# Antibody replacements against a STAS domain-containing protein from Ferrovum

Target, a STAS domain-containing protein from Ferrovum: MMRQEGNRILLDGPIVMDTVPTLLNQVALARLGPEVEVDFSAATDLDSAALALMLQWQRESLQTHQKLRFTGVPANLNVLISLYGLSVFLNPSPDLNV

Starting antibody, heavy and light chains, each numbered sequentially from its first residue: VH: QVQLVQSGAEVKKPGSSVKVSCKASGGSISKLLISWVRQAPGQGLEWMGWIIPLIDYTNYAQKFQGRVIITADESSNTAYMELNSLKSEDTAVYYCAKQSKLPDYDNSGEVVVPFAIWGQGTMVTVSS VL: DIVLTQTPLSLPVSLGDQASISCRSSQSFVDSDGYTYPHWYLQKPGQSPKLLIYKVSNRYSGVPDRFSGSGSGTDFTLKISRVEAEDLGVYFCSQEGPLYTYTFGAGTKLELK

Predicted complex (target, then binder):
């Protein structure tokens, strides 16, 4: 479902309505360092619930003064982020920046 | 082409709650970001919060945190704003508004404008 | 939080005058495209606010070209080259802020002398 490698969270498997609540409960962002990477590159399925995950973790990171980066974000999720004008808040990185 | 039609005026007592509806027509609310904005008589505009119905995700202004609940019902194509523990200071017109993606003529692209289309407003009066 | 300061709060005019309204942001909010920028709304008496100018200088559909917007950084201006009776009302600026928030200026009332 997810792996933690230092300050990197690798999401592997489905990131969907059924799994997002579990991911939110398993991860304590405040216990990671000042910069955190959330890597979507190994995710197998995504639906719109992945956007709710990103919004909630970004909110938490700002409250704890952490910088959160979302990497490996697939095109369909980037379309949703753009639809709602949320790029300014989420700043997703294309894979080319790795 | 999306239009927003709100529920009618309400008179409430202090300490009670109000729930204002905002029905969309000409499109599904699931594709919208719906904001709620209020205006006390003779005063300015005050953003209260928004909802993305597709993901049932809400964001509230700090001032209203704990008193406002914004929801949506896709089957009726309607968003709702509930304000609890009403005080006389909550007397205002309450608006819903939707974002739109509009052309950016300066930069060859698009920009999302958060309050592009507004409902007609709902007057809520709180008096003893 | 972002604070938007509009000046003047009241702007008495005669029809045909040029009018200028200022919106100053307490700080820039930087996004992936650089800075976020104000939008302008007009609220005529007894009506809902309506979008007028978005992202500094873009005129919304149906807005006459006597309306123009300009500015950069934290200082933005709305101008009306020749005020008409239908332009009377309250003008608001708004801007995006942190934690997915939005804010409005206090408004500028454009009214007859």
């Amino acid at each position: 479902m997810m792996r933690q490698e230092g300050n990197r969270i690798l999401l592997d498997g489905p990131i969907v309505m059924d799994t997002v609540p579990t991911l939110l409960n398993q991860v304590a962002l405040a216990r990671l360092g000042p910069e955190v990477e959330v890597d979507f590159s190994a995710a197998t399925d995504l639906d719109s619930a992945a956007l709710a995950l990103m919004l909630q973790w970004q909110r938490e990171s700002l409250q704890t003064h952490q910088k959160l980066r979302f990497t490996g974000v697939p095109a369909n999720l980037n379309v949703l982020i753009s639809l709602y004008g949320l790029s300014v808040f989420l700043n997703p990185s294309p894979d080319l920046n790795v | 082409q999306v239009q927003l039609v709100q529920s009618g005026a309400e008179v409430k007592k202090p300490g009670s709650s109000v729930k204002v509806s905002c029905k969309a027509s000409g499109g599904s609310i699931s594709k919208l970001l719906i904001s709620w904005v209020r205006q006390a008589p003779g005063q300015g505009l005050e953003w209260m919060g928004w909802i993305i119905p597709l993901i049932d995700y809400t964001n509230y202004a700090q001032k209203f945190q704990g008193r406002v609940i914004i929801t949506a019902d896709e089957s009726s194509n309607t968003a709702y704003m509930e304000l609890n523990s009403l005080k006389s200071e909550d007397t205002a017109v309450y608006y819903c508004a939707k974002q739109s993606k509009l052309p950016d003529y300066d930069n060859s692209g698009e920009v999302v404008v958060p309050f592009a289309i507004w409902g007609q407003g709902t007057m809520v009066t709180v008096s003893s | 939080d972002i604070v938007l300061t509009q000046t003047p709060l009241s702007l008495p005019v005669s029809l045909g005058d040029q009018a200028s309204i200022s919106c100053r942001s307490s700080q820039s909010f930087v996004d992936s495209d650089g800075y976020t920028y104000p939008h302008w709304y007009l609220q005529k008496p007894g009506q809902s606010p309506k979008l007028l100018i978005y992202k500094v200088s873009n005129r919304y559909s149906g807005v006459p070209d006597r309306f123009s917007g300009s500015g950069s950084g934290t200082d933005f201006t709305l101008k009306i080259s020749r005020v008409e009776a239908e332009d009377l009302g309250v003008y608001f600026c708004s801007q995006e802020g942190p934690l997915y928030t939005y804010t409005f200026g206090a408004g500028t009332k454009l009214e007859l002398k």

No binding has been measured here: the structures and the effects of every replacement are computed predictions.

## The light chain's third loop

What happens when light Glu96, which lies only loosely against the target's Val88, gives way to threonine, as E96T? The replacement is predicted to be beneficial, so it joins the parent sequence. The contacts don't explain the gain: Thr96 has no lasting contact of its own, and heavy Gln99 stops packing on the target's Tyr84. One possible inference is that a charged side chain gains little beside a greasy valine.

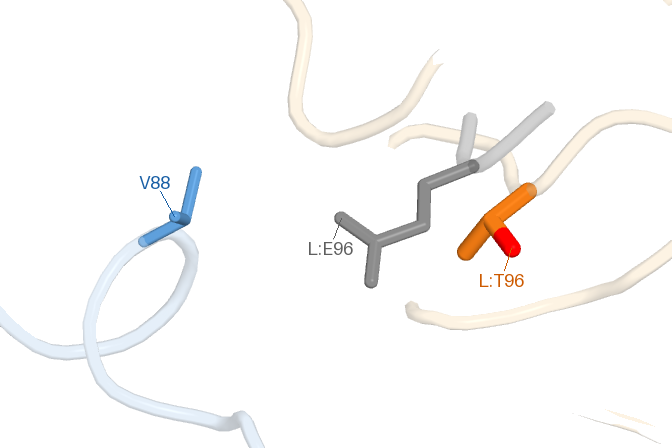
Light E96T beside the target's Val88, with the old side chain in gray, the new one in orange and the target in blue. These views use one predicted model apiece and draw its polar contacts as dashes; a bond that most other predictions lack is treated as absent in the text.

Does the exact shape of the side chain matter at light position 99? Leu99 packs on the target's Arg59 and Leu62, and L99I swaps it for its isomer. The replacement is predicted to be neutral, and the parent sequence keeps leucine. Ile99 still packs on Leu62 but not on Arg59, which heavy Tyr57 now covers. Two aliphatic side chains of equal size probably serve about equally well here.

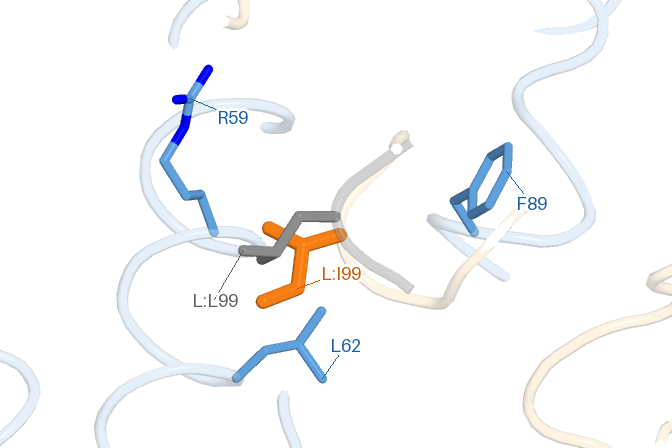
Light L99I, shown with the target's Arg59, Leu62 and Phe89.

## The heavy chain's second loop

Can the tip of this loop take a larger ring and a charge together? Heavy Leu54 packs on the target's Ser48 and Leu80, while heavy Ile55 packs on Ser48, Leu51 and Ala52. The round tests heavy L54F + I55E. The pair is predicted to be strongly deleterious, and the parent sequence stands. The model can't place the altered complex with confidence, so there are no new contacts to read. A charged glutamate facing Leu51 and Ala52 is a likely problem, but the two replacements are not separated.

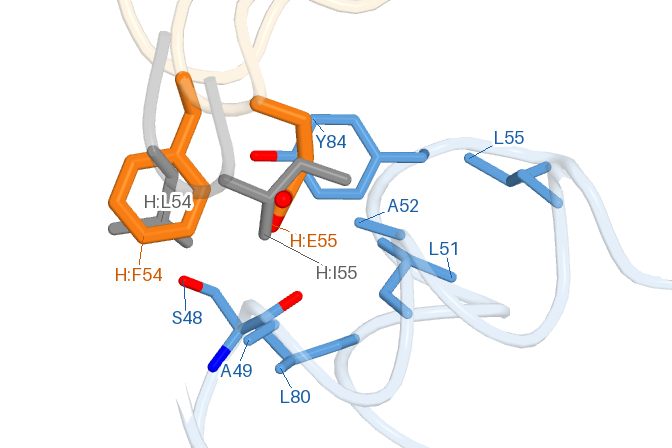
Heavy L54F + I55E, shown with target residues including Ser48, Leu51, Ala52 and Leu80.

## The heavy chain's first loop and position 57

How does the interface respond to heavy L32Y + Y57H? Leu32, in the first loop, only grazes the target's Tyr84. Tyr57, in the second, packs on Ala52, Leu55 and Gln56 and hydrogen-bonds to Gln56. The pair is predicted to impair binding, so neither change is kept. Tyr32 still only grazes Tyr84, whereas His57 packs on Leu55 alone. The smaller, more polar histidine may cover the helix less well, though the round can't assign the loss to either position.

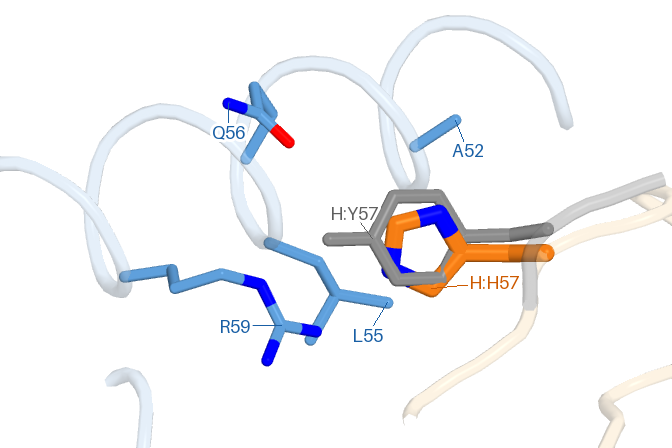
Heavy Y57H from the paired round, shown with the target's Ala52, Leu55, Gln56 and Arg59.

What if heavy Leu32 is merely trimmed, as L32V, at the same loose contact with Tyr84? By the model, this version is less likely to bind, and leucine stays. Val32 touches Tyr84 just as lightly as before, so the contacts offer no explanation for the drop.

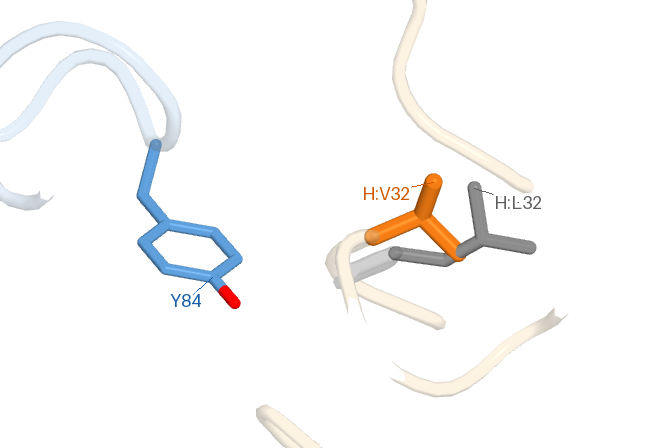
Heavy L32V near the target's Tyr84.

Is the side chain at heavy position 33 needed at all? Leu33 sits lightly against the target's Tyr84, and L33G removes everything beyond the backbone. The result is expected to be a weaker binder, and the parent sequence is unchanged. Gly33 makes no lasting contact. Heavy Lys31 and Leu32 now pack on Tyr84 and heavy Ile52 on Leu86, but Leu54 loses Ser48, and Ile55 loses Leu51 and Ala52. Losing the aliphatic side chain probably disturbs more than its own small contact.

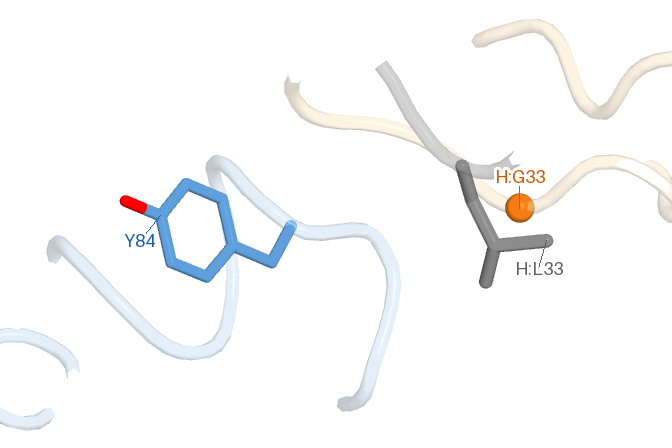
Heavy L33G near the target's Tyr84.

Would a small polar side chain do the work of heavy Tyr57, with its packing on Ala52, Leu55 and Gln56 and its hydrogen bond to Gln56? The replacement is Y57N. It is predicted to be deleterious, and tyrosine remains. Asn57 packs only on Leu55 and hydrogen-bonds to Arg59, while heavy Asn59 now packs on that arginine too. The new polar contact apparently doesn't repay the loss of a broad aromatic ring.

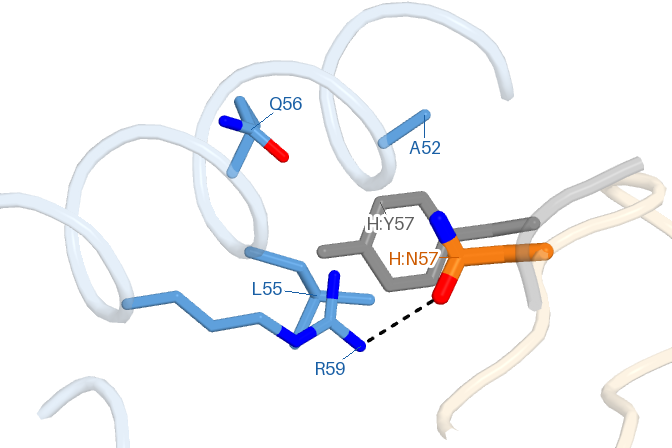
Heavy Y57N, shown with the target's Ala52, Leu55, Gln56 and Arg59.

And a long, positively charged side chain in the same place? Y57K puts lysine where tyrosine packs on Ala52, Leu55 and Gln56 and bonds to Gln56. This is expected to hurt badly, and it is not carried forward. Lys57 keeps only the packing on Leu55 and lies close to the target's Arg59. Two positive charges so near each other likely repel.

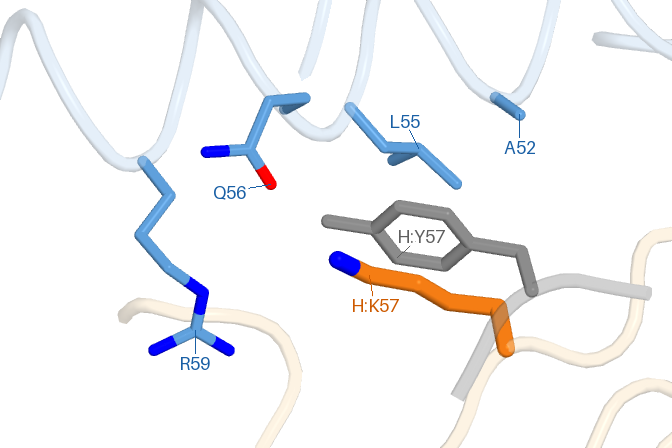
Heavy Y57K, shown with the target's Ala52, Leu55, Gln56 and Arg59.

Can the first loop be made more uniformly aliphatic? Heavy Lys31 packs on the target's Leu83 and heavy Leu33 sits lightly against Tyr84; the round applies heavy K31V + L33I. Binding is predicted to be impaired, and both original residues stay. Ile33 now packs on Tyr84, but Val31 only brushes that tyrosine and no longer reaches Leu83. The shorter valine may simply lack lysine's reach, although the pairing leaves the cause open.

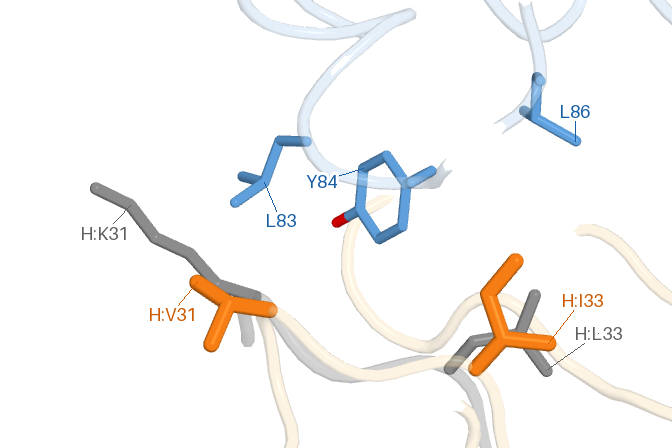
Heavy K31V + L33I, shown with the target's Leu83, Tyr84 and Leu86.

Is a still larger aromatic ring useful at position 57? This round combines heavy Y57W + light Y100M. Tyr57 has the helix contacts already described, and light Tyr100 lies loosely against the target's Leu86 and Phe89. The combination is predicted to be strongly deleterious, and it is dropped. The whole antibody shifts on the target. Trp57 packs on Arg59 and Leu62, Met100 on Phe89, and heavy Leu33 and Trp50 also reach Phe89, while heavy Ile52 leaves Tyr84 and both Leu54 and Ile55 leave Ser48. Tryptophan may be too bulky for the original arrangement, but the methionine could contribute as well.

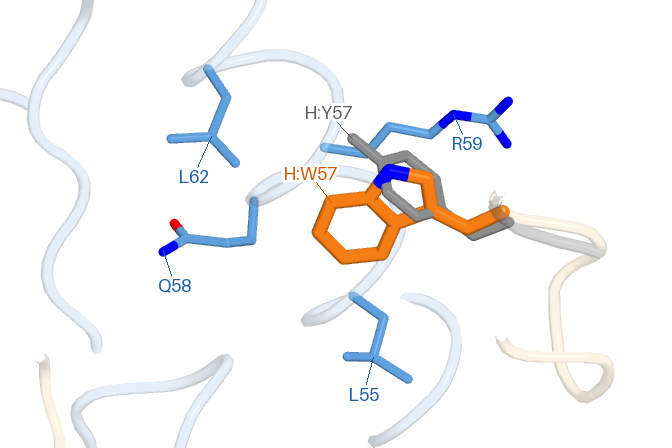
Heavy Y57W, with the old binder laid onto the new pose, beside the target's Leu55, Gln58, Arg59 and Leu62.

Does arginine manage better than tyrosine against Ala52, Leu55 and Gln56? With Y57R, the antibody is less likely to bind, by the model, so the parent sequence holds. Arg57 packs on Gln56 and hydrogen-bonds to it, but the packing on Ala52 and Leu55 is gone. A charged side chain is probably a poor substitute for a ring over these apolar residues.

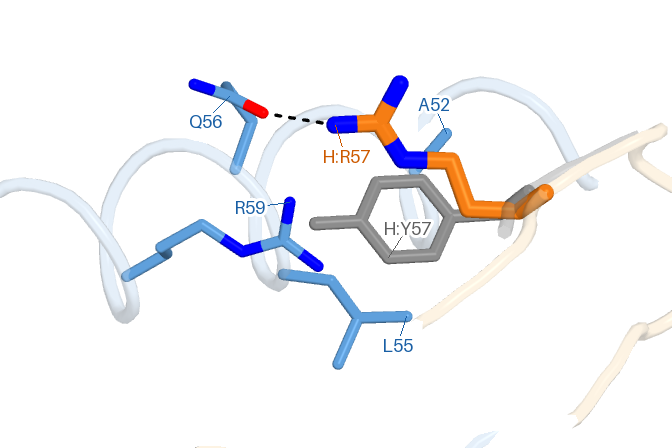
Heavy Y57R, shown with the target's Ala52, Leu55, Gln56 and Arg59.

## The light chain's outlying loop positions

Can residues without a lasting target contact still matter? Light Gln27, in the first loop, and light Pro98, in the third, both fit that description, and the round makes light Q27S + P98K. Together they are predicted to improve binding, and both enter the parent sequence. Neither Ser27 nor Lys98 gains a lasting contact, so the interface doesn't explain the benefit, and the round doesn't show which replacement matters.

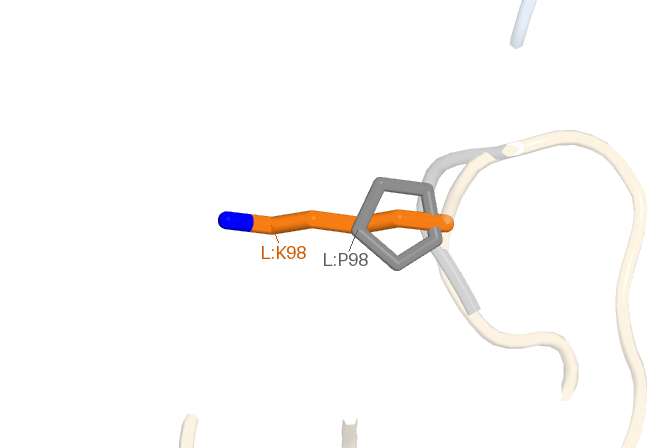
Light P98K, with no target residue close enough to be drawn.

## Position 57 along the target's helix

Is greasiness alone enough at heavy position 57? In the current parent sequence, Tyr57 packs on Ala52, Leu55 and Gln56 and hydrogen-bonds to both Gln56 and Arg59. Y57L offers an aliphatic side chain instead. It is predicted to be strongly deleterious, and tyrosine stays. Leu57 packs only on Leu55. Elsewhere, heavy Leu33 loses Tyr84, Ile55 loses Ala52, and Lys101 loses its hydrogen bond to Ser82. Leucine, smaller and without a ring, probably covers too little of the helix.

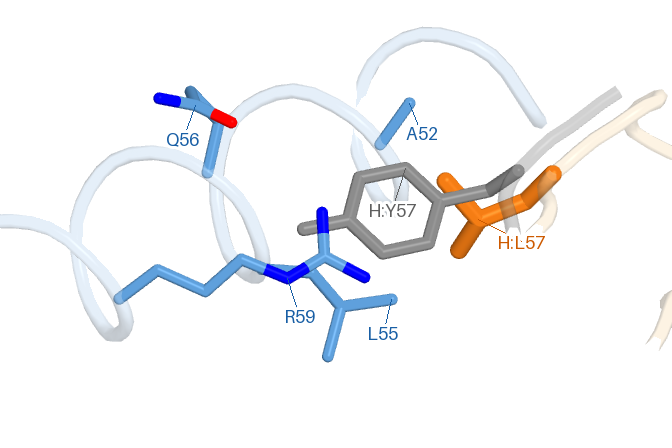
Heavy Y57L, shown with the target's Ala52, Leu55, Gln56 and Arg59.

What if the ring stays and only the hydroxyl goes? Y57F tests this against the same tyrosine contacts, including the hydrogen bonds to Gln56 and Arg59. The change is expected to help, and phenylalanine enters the parent sequence. Phe57 packs on Ala52, Leu55, Gln56 and Arg59, and the backbone of heavy Thr58 hydrogen-bonds to Arg59, though Lys101 loses its bond to Ser82. The aromatic surface seems to matter more here than the hydroxyl.

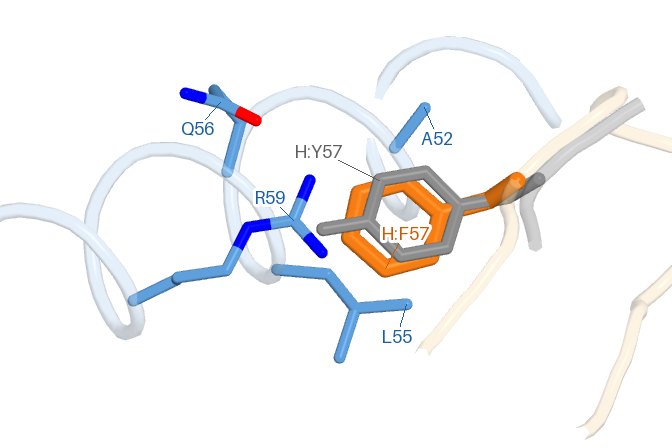
Heavy Y57F, shown with the target's Ala52, Leu55, Gln56 and Arg59.

Could a compact aliphatic residue replace Phe57, which now packs on all four of those helix residues? The replacement is F57V. The model expects a much weaker binder, and phenylalanine remains. Val57 packs on Ala52 alone, and light Leu99 loses Arg59, even as heavy Lys101 regains its bond to Ser82. Valine is probably too small to span this surface.

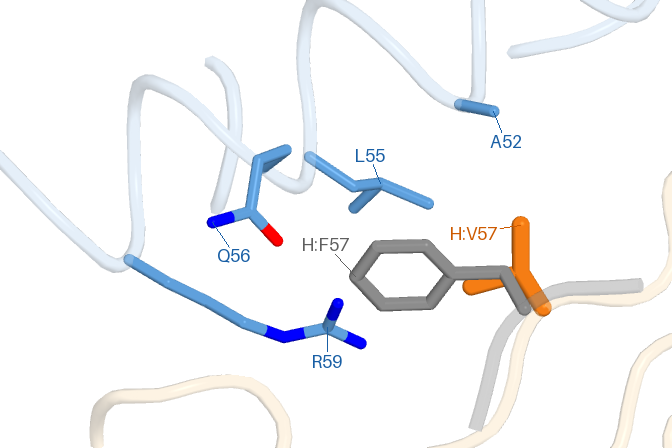
Heavy F57V, shown with the target's Ala52, Leu55, Gln56 and Arg59.

## Heavy positions 33, 55 and 57

Does a ring also suit heavy position 33, where Leu33 packs on the target's Tyr84? L33F puts one there. It is predicted to be deleterious, and leucine is retained. Phe33 packs on Tyr84 just as leucine does, so the listed contacts don't account for the result; the extra bulk is only a possible cause.

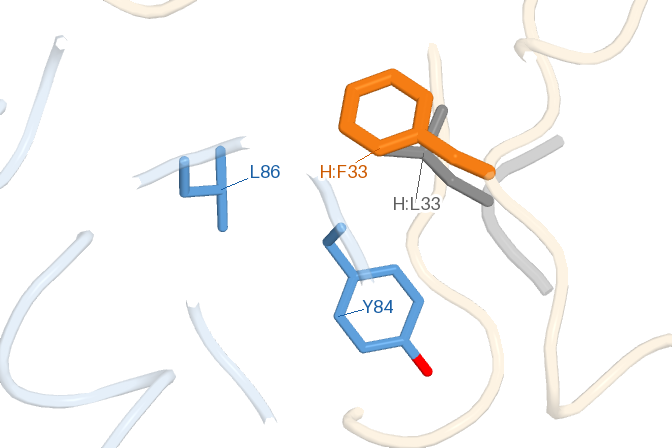
Heavy L33F, shown with the target's Tyr84 and Leu86.

Can a negative charge at position 57 exploit the target's Arg59? The round makes heavy I55V + F57D, altering Ile55, which packs on Ser48, Leu51 and Ala52, and Phe57, which packs on Ala52, Leu55, Gln56 and Arg59. The pair is predicted to impair binding, and the parent sequence is kept. Val55 retains all of its predecessor's contacts. Asp57 forms a salt bridge with Arg59 but otherwise packs only on Leu55, and light Leu99 loses Arg59. The salt bridge may not make up for the lost ring, though the two changes are not separated.

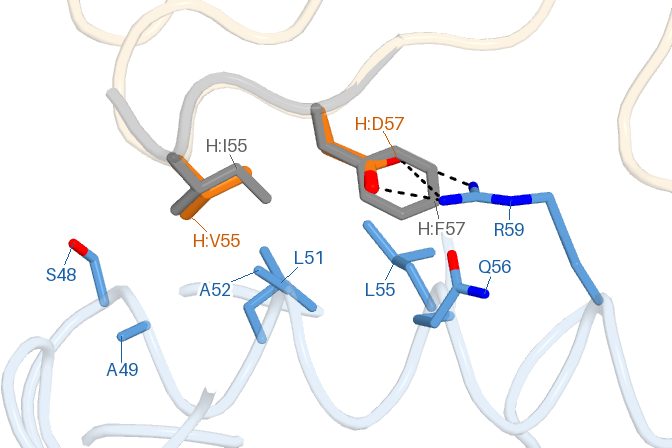
Heavy I55V + F57D, shown with target residues including Ser48, Leu51, Ala52, Leu55 and Arg59.

The best design overall carries light E96T, light Q27S + P98K and heavy Y57F, and is predicted to be a far stronger binder than the starting antibody: VH: QVQLVQSGAEVKKPGSSVKVSCKASGGSISKLLISWVRQAPGQGLEWMGWIIPLIDFTNYAQKFQGRVIITADESSNTAYMELNSLKSEDTAVYYCAKQSKLPDYDNSGEVVVPFAIWGQGTMVTVSS VL: DIVLTQTPLSLPVSLGDQASISCRSSSSFVDSDGYTYPHWYLQKPGQSPKLLIYKVSNRYSGVPDRFSGSGSGTDFTLKISRVEAEDLGVYFCSQTGKLYTYTFGAGTKLELK

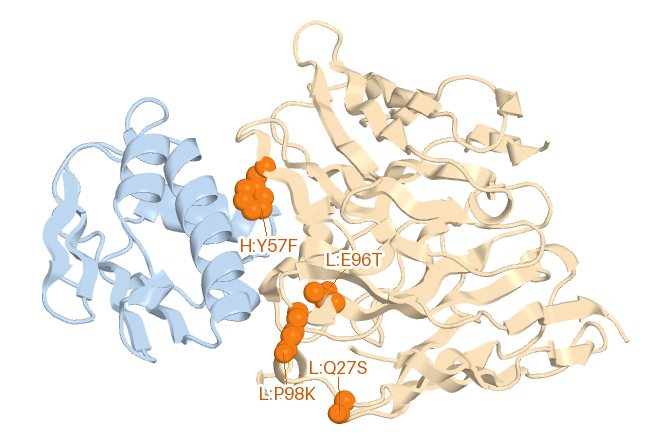
The whole final complex, with the target in pale blue, the binder in pale orange and the side chains that differ from the start as orange spheres.

## What this target wants from a binder

The predictions favor a flat aromatic side chain at heavy position 57, lying over Ala52, Leu55, Gln56 and Arg59. Phenylalanine does better than tyrosine, while leucine, valine, asparagine, lysine and arginine all fall short. Histidine, tryptophan and aspartate also appear in losing rounds, but always with a second replacement.

Heavy position 33 favors leucine against Tyr84: glycine and phenylalanine each do worse, and isoleucine is tested only alongside K31V. Leucine also beats valine at heavy position 32, for reasons the contacts don't show. Heavy Leu54 and Ile55 supply aliphatic packing around Ser48, Leu51 and Ala52, where a glutamate is best avoided, with some doubt because it is tested only in a pair.

On the light chain, position 99 accepts leucine or isoleucine, and position 96 favors threonine over glutamate. Serine at 27 and lysine at 98 are favored only as a pair. Above all, new polar or charged contacts with Gln56 or Arg59 do not, in these predictions, make up for losing the ring at heavy position 57.